Scientist: A tryptophan stands out in this site on the DUF192 domain-containing protein from Advenella. The target sequence is: MTAARVSVPGSAVANVALQIRGHALTAEVADTDPLRASGLMHRRTLAPDHGMLFVFPDDQQRCFWMKNTLIPLSIAFIDKHGTIVALDDMQPLSEASHCSGAQARYALEVNRGWFHRHSIRVGDNIRAVLPDSLPIARDGLPATQQ

The starting antibody Fv, numbered sequentially along each chain, is: VH: QVQLVQSGAEVKKPGSSVKVSCKASGGTSLNNKVSWVRQAPGQGLEWMGWIYPFGGITNYAQKFQGRVIITADESSNTAYMELNSLKSEDTAVYYCAKEDDLVSRYESSKYIHAFAIWGQGTMVTVSS VL: DIVLTQTPLSLPVSLGDQASISCRSSQSLVDSNGNNFLHWYLQKPGQSPKLLIYKASNRFSGVPDRFSGSGSGTDFTLKISRVEAEDLGVYFCSQSIDSNGITFGAGTKLELK

In silico complex, binder last:
Amino acid sequence: MTAARVSVPGSAVANVALQIRGHALTAEVADTDPLRASGLMHRRTLAPDHGMLFVFPDDQQRCFWMKNTLIPLSIAFIDKHGTIVALDDMQPLSEASHCSGAQARYALEVNRGWFHRHSIRVGDNIRAVLPDSLPIARDGLPATQQ
Amino acid sequence: QVQLVQSGAEVKKPGSSVKVSCKASGGTSLNNKVSWVRQAPGQGLEWMGWIYPFGGITNYAQKFQGRVIITADESSNTAYMELNSLKSEDTAVYYCAKEDDLVSRYESSKYIHAFAIWGQGTMVTVSS
Amino acid sequence: DIVLTQTPLSLPVSLGDQASISCRSSQSLVDSNGNNFLHWYLQKPGQSPKLLIYKASNRFSGVPDRFSGSGSGTDFTLKISRVEAEDLGVYFCSQSIDSNGITFGAGTKLELK
């Protein structure tokens, strides 16, 4: 996995290795306004055990939907401590809003059913696989792009 | 800024078909739903259906099921509406319309959900 | 289909008047997050419709602040605080709570008396 490349808006994204209850996941990182806005829109497939980690510059309730999104997805809303505060399943192309209900610093999208298949529940903690092998941006991520 | 430019007026006989085009220009490609809405002379607006161009996925209003075909050609940034088995009651101005081009996976509660961009309209007259 | 009933169908005014147009829905237009999926359009003679108000109360970009929308659930109102000549035309409400079944009101013609 190559995580060291400099991201240009609308270009290649970095990946991060995550573990949740001992299960590994490789996530594309969406940590800029353009990357978060696009998300997994227009993708036709998402590899098994792959996802997208949305990294927000602040703690707010987050609301997601499946507009322009063909892949069936599940979402986890995650607070600043790495704790899952809400889980939801989302239908392709649906314009229904799915909100965290609580403040969230991150959102993690995976193929629909991945959380259930791995017995992941609200209250579970997500950890990035730290270190020497993957550069993960810390709380010092660039200020919010307005 | 995105503009929607439609094909010119048409005169058709009952029982025939019409195909109206809607080309997006001055902005991004057709990457969001395109809807078709018609208006008979002196009447209100009537939604006919939409297409998601990137997947070719359509949804039609029940009234038009079986008679309307909405398509898109991503390479030409053009959507099409074909209405078959025309009747005099199909005489109308036909509009293509789009929701806001600024679409995001998050902050869905802030999305407009309304037709922000309209084509100029295409008059279709059905007369024997 | 969700029916939208507009009243009045014709609204004669003098320039400078306040105008008020009602839209009533056969079903609630509120989603589970409290958003009202009711929108207002103005169609001037010979022109395409133009968006004025989205989701009951939000003015679209470039719309003057003399336009305001209010209401929730099934009852909605569009107000113009001081009518100007450029405001004349036909006003339509529209709902998109069911994105697979969008509907419009019959329209309200705002015209000089």

Colleague: That tryptophan is target W65, which lies against the third binding loop of VH, CDR-H3. All structures and outcomes here are computed, with no binding measured. Antibody residues carry the label VH or VL.

Scientist: What happens with VH E99D and VH V103D together, both in CDR-H3?

Colleague: VH E99 forms a salt bridge with target K67, and VH V103 packs against target M41 and K67. The candidate ranks lower, and its placement is too uncertain to read contacts from. A shorter acid may miss the lysine, or a charge may suit the methionine poorly, but the pair cannot separate these explanations.

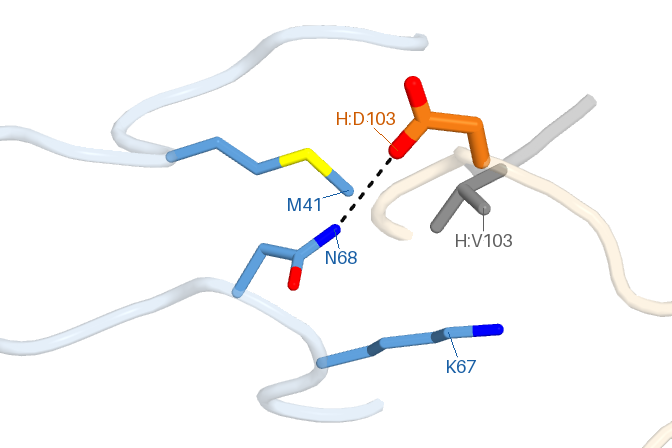
VH V103D beside target M41, K67 and N68, with the old side chain gray, the new one orange and target residues blue. Dashes in these pictures mark polar contacts in a single prediction; some don't hold up in repeat predictions, and the text doesn't count them.

Scientist: How about VH K33F with VH Y111Q?

Colleague: VH K33, in CDR-H1, pairs with target E95 while sitting near the like charge of target K67. VH Y111, in CDR-H3, rests on target W65 and K67. Predicted binding is greatly reduced, and no reliable pose emerges. The candidate gives up both a salt bridge and a packed ring, and either could matter.

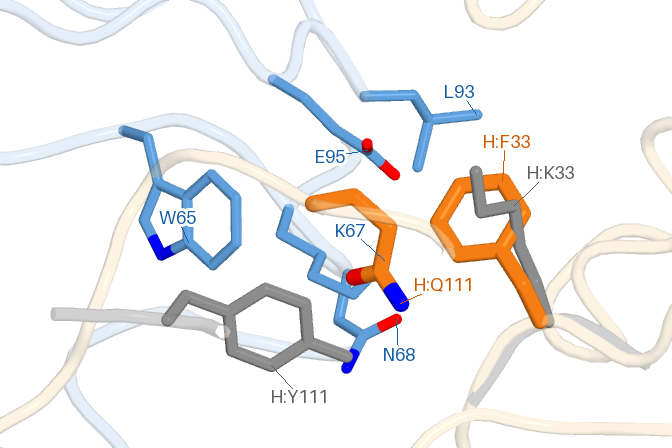
VH K33F and VH Y111Q, overlaid on the parent pose, with target W65, K67, N68, L93 and E95.

Scientist: And VH Y111R alone?

Colleague: This replaces the same ring on target W65 and K67, and ranks far lower, again without a dependable pose. Arginine can stack on tryptophan, but here it probably fits less well than tyrosine and brings a positive charge close to the lysine.

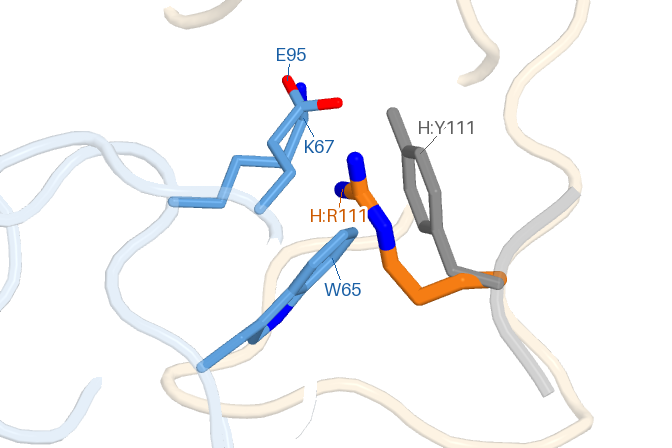
VH Y111R, overlaid on the parent pose, with target W65, K67 and E95.

Scientist: What does VH K33N do?

Colleague: It removes the lysine that bridges to target E95 and neighbors target K67. Predicted binding falls sharply, and the pose is uncertain. Neither asparagine nor the earlier phenylalanine carries a charge, so I infer that the attraction to the glutamate outweighs any repulsion between the lysines.

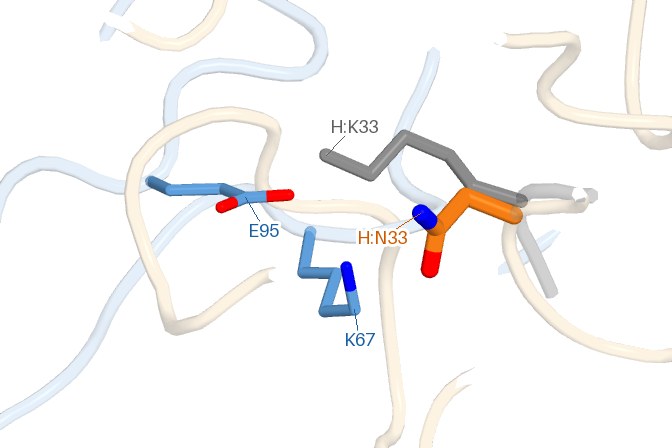
VH K33N, overlaid on the parent pose, with target K67 and E95.

Scientist: What about VH S108P with VL S99A?

Colleague: VH S108, in CDR-H3, hydrogen bonds backbone to backbone with target C63, bonds to target S97 and packs on target W65. VL S99, in CDR-L3, only grazes target E95. Predicted binding is greatly improved, and this becomes the parent sequence. The proline packs against target C63 and W65 without the serine's hydrogen bonds, while the alanine has no lasting contact. VH N31 also gains packing on target H42. Proline may stiffen the loop in a useful shape, though neither substitution is tested alone.

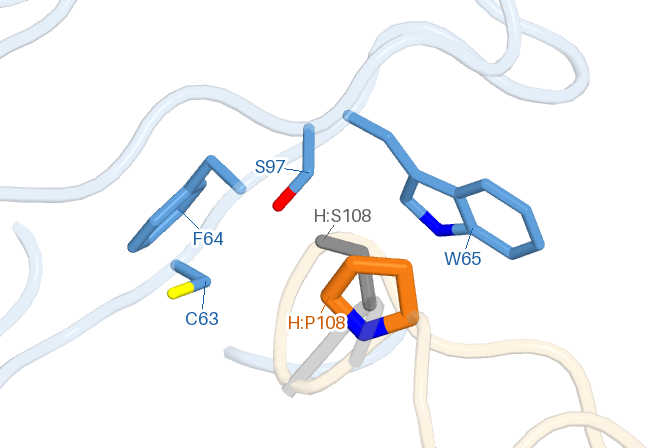
VH S108P with target C63, F64, W65 and S97.

Scientist: How does VL N33L fare?

Colleague: The asparagine, in CDR-L1, has no regular contact with the target. The candidate ranks higher and is carried forward. Leucine packs against target S97 and C99, and that added nonpolar contact plausibly explains the gain, even though a salt bridge between VH E74 and target R44 disappears.

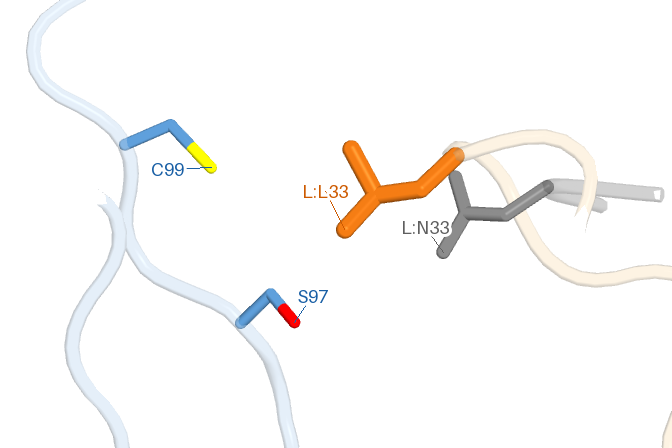
VL N33L with target S97 and C99.

Scientist: What comes of VH Y52A?

Colleague: In the parent sequence, this CDR-H2 tyrosine lies against target N68 and L93. Predicted binding is much reduced. Alanine no longer holds any contact, and VH N31 loses its backbone hydrogen bond to target H42, although VH N32 gains a bond to target N68. The ring seems to fill space that a methyl group leaves empty.

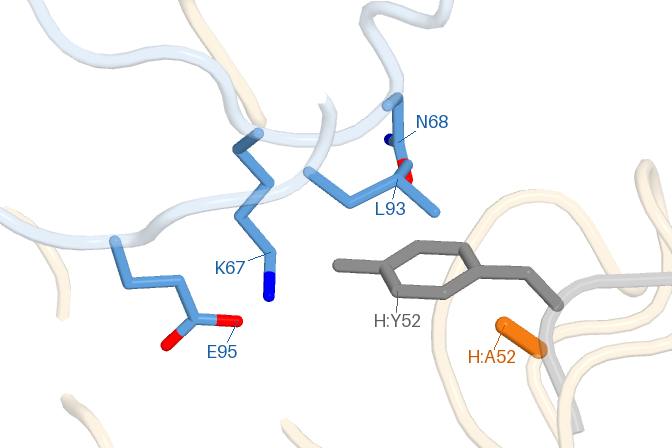
VH Y52A with target K67, N68, L93 and E95.

Scientist: Suppose VH S104R is combined with VH Y111F?

Colleague: VH S104, in CDR-H3, touches target A37 and makes a backbone hydrogen bond with target W65, while VH Y111 covers target W65 and K67. Predicted binding is essentially unchanged, so the parent sequence stays. Arginine keeps the serine's contacts and adds a salt bridge to target D33, and the VH E74 bridge to target R44 returns. Phenylalanine packs as tyrosine does, suggesting that the hydroxyl is dispensable, though opposing effects could cancel.

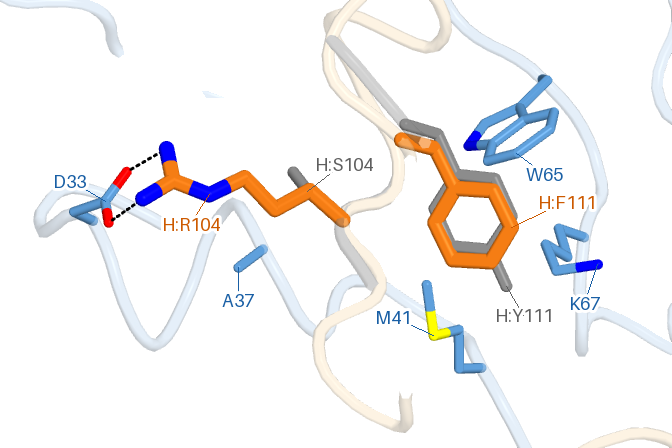
VH S104R and VH Y111F with target D33, A37, M41, W65 and K67.

Scientist: And VH Y111L?

Colleague: Again the parent's ring spans target W65 and K67. This candidate ranks far lower. Leucine keeps the tryptophan contact but loses the lysine, and VH N31 stops packing on target H42. A hydrogen bond from VH Y52 to target E95 and the VH E74 salt bridge do not compensate. Being hydrophobic appears insufficient; a broad, flat ring probably reaches both partners best.

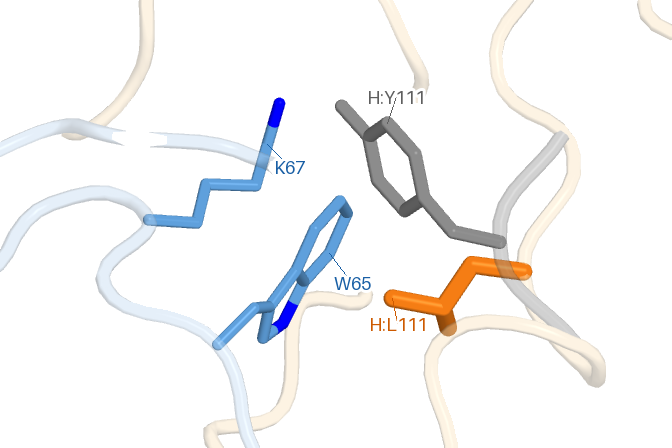
VH Y111L with target W65 and K67.

Scientist: What is predicted for VH Y52L with VH Y111S?

Colleague: The first tyrosine contacts target N68 and L93, the second target W65 and K67. There is a large drop in predicted binding. Leucine retains only target N68, and serine only target W65. Both losses fit a need for larger rings, but their shares of the drop are unknown.

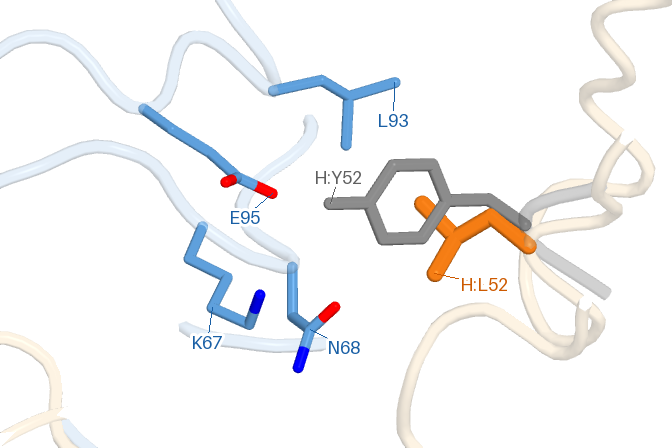
VH Y52L with target K67, N68, L93 and E95.

Scientist: What about VH N31K, in CDR-H1?

Colleague: The asparagine packs on target H42 and makes backbone hydrogen bonds with target H42 and N68. Predicted binding is improved, making this the parent sequence. Lysine keeps only the packing, but neighboring VH N32 now hydrogen bonds to both target residues, and VH F54 gains contact with target R43. The benefit may come from the loops settling differently, since the lysine forms no salt bridge.

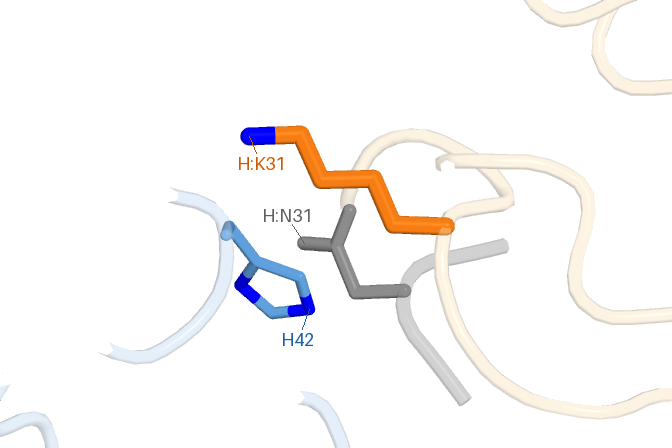
VH N31K with target H42.

Scientist: How do VH F54V and VH E107D compare with that parent?

Colleague: VH F54, in CDR-H2, packs against target H42, R43, R44 and L70, with a backbone hydrogen bond to R44. VH E107, in CDR-H3, pairs its backbone with that of target C63. The candidate ranks lower. Aspartate preserves the backbone bond, whereas valine reaches only target L70. The missing ring is the likelier cause, although the pair does not isolate it.

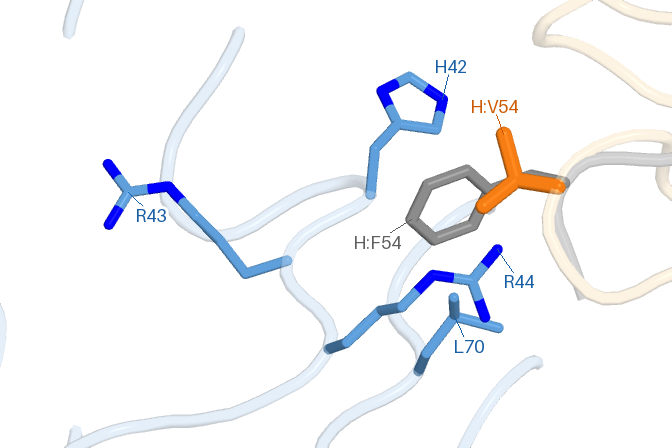
VH F54V with target H42, R43, R44 and L70.

Scientist: What does VL S32K change?

Colleague: This CDR-L1 serine makes no consistent target contact. The candidate ranks about level with the parent sequence and is not kept. Lysine merely brushes target S97, presumably too lightly to matter.

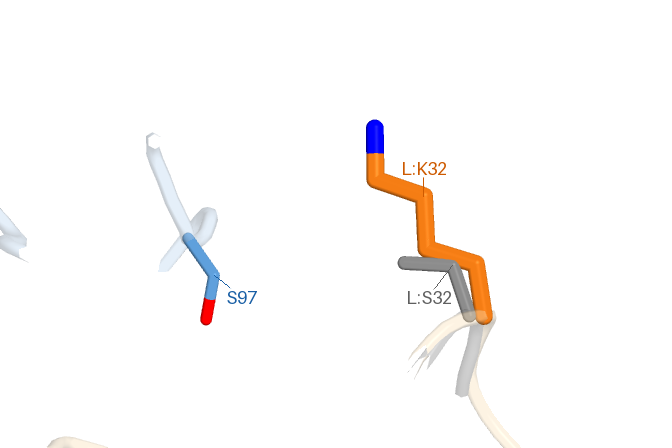
VL S32K with target S97.

Scientist: And VH A114G?

Colleague: The alanine belongs to CDR-H3 but has no stable contact with the target. Predicted binding is about the same, so the parent sequence stands. Glycine makes no contact either. Elsewhere, VH Y52 gains packing on target H42, and VH R105 and VH Y106 on target A37, while VH N32 loses its bond to target H42. These shifts may offset one another.

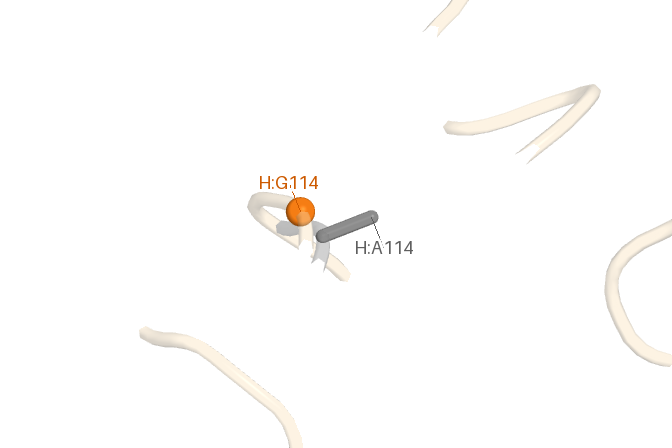
VH A114G, with no target residue near enough to be drawn.

Scientist: What happens with VH G55P?

Colleague: The glycine, in CDR-H2, makes only glancing contact with target L70. Predicted binding is reduced, and the substitution is dropped. Proline packs on that leucine, but adjacent VH F54 loses target R43. Proline restricts the backbone far more than glycine, which may pull the neighboring ring out of position.

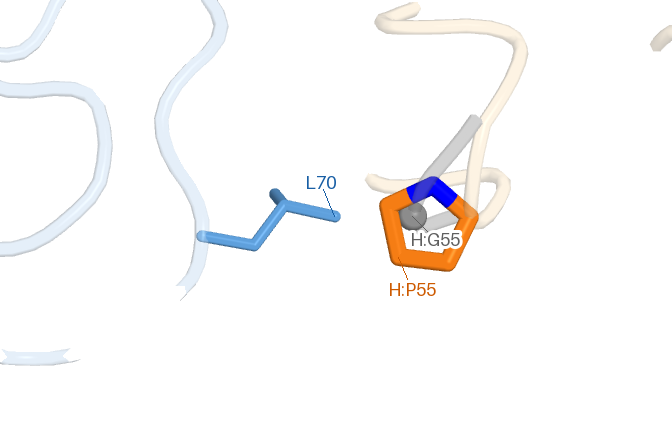
VH G55P with target L70.

Scientist: Which design is best overall?

Colleague: The one carrying VH N31K, VH S108P, VL N33L and VL S99A. It ranks far higher than the start and has a confidently predicted interface, in which VL L33 packs on target C63 and C99. Its sequence is: VH: QVQLVQSGAEVKKPGSSVKVSCKASGGTSLKNKVSWVRQAPGQGLEWMGWIYPFGGITNYAQKFQGRVIITADESSNTAYMELNSLKSEDTAVYYCAKEDDLVSRYEPSKYIHAFAIWGQGTMVTVSS VL: DIVLTQTPLSLPVSLGDQASISCRSSQSLVDSLGNNFLHWYLQKPGQSPKLLIYKASNRFSGVPDRFSGSGSGTDFTLKISRVEAEDLGVYFCSQSIDANGITFGAGTKLELK

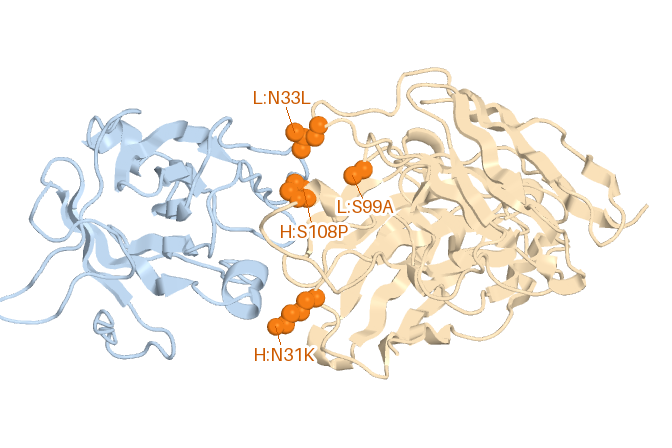
The whole final complex, with the target pale blue, the binder pale orange and side chains that differ from the start as orange spheres.

Scientist: So what does this target want from a binder?

Colleague: The predictions favor an aromatic ring at VH 111 across target W65 and K67, tyrosine at VH 52 against target N68 and L93, and probably phenylalanine at VH 54 along target H42 to R44. They favor lysine at VH 33 opposite target E95, lysine at VH 31 on target H42, and leucine at VL 33 by the target's cysteines. Proline at VH 108 with alanine at VL 99 is favored as a pair.

VH R105 reaches target E109 with a salt bridge, and VH Y106 packs on target R36, F56 and F64, but neither is varied, so their importance is inferred from the structure alone. The predictions argue against shrinking the rings, neutralizing VH K33, placing aspartates at both VH 99 and VH 103, or putting proline at VH 55. An added contact need not improve predicted binding, especially when it displaces a neighbor's.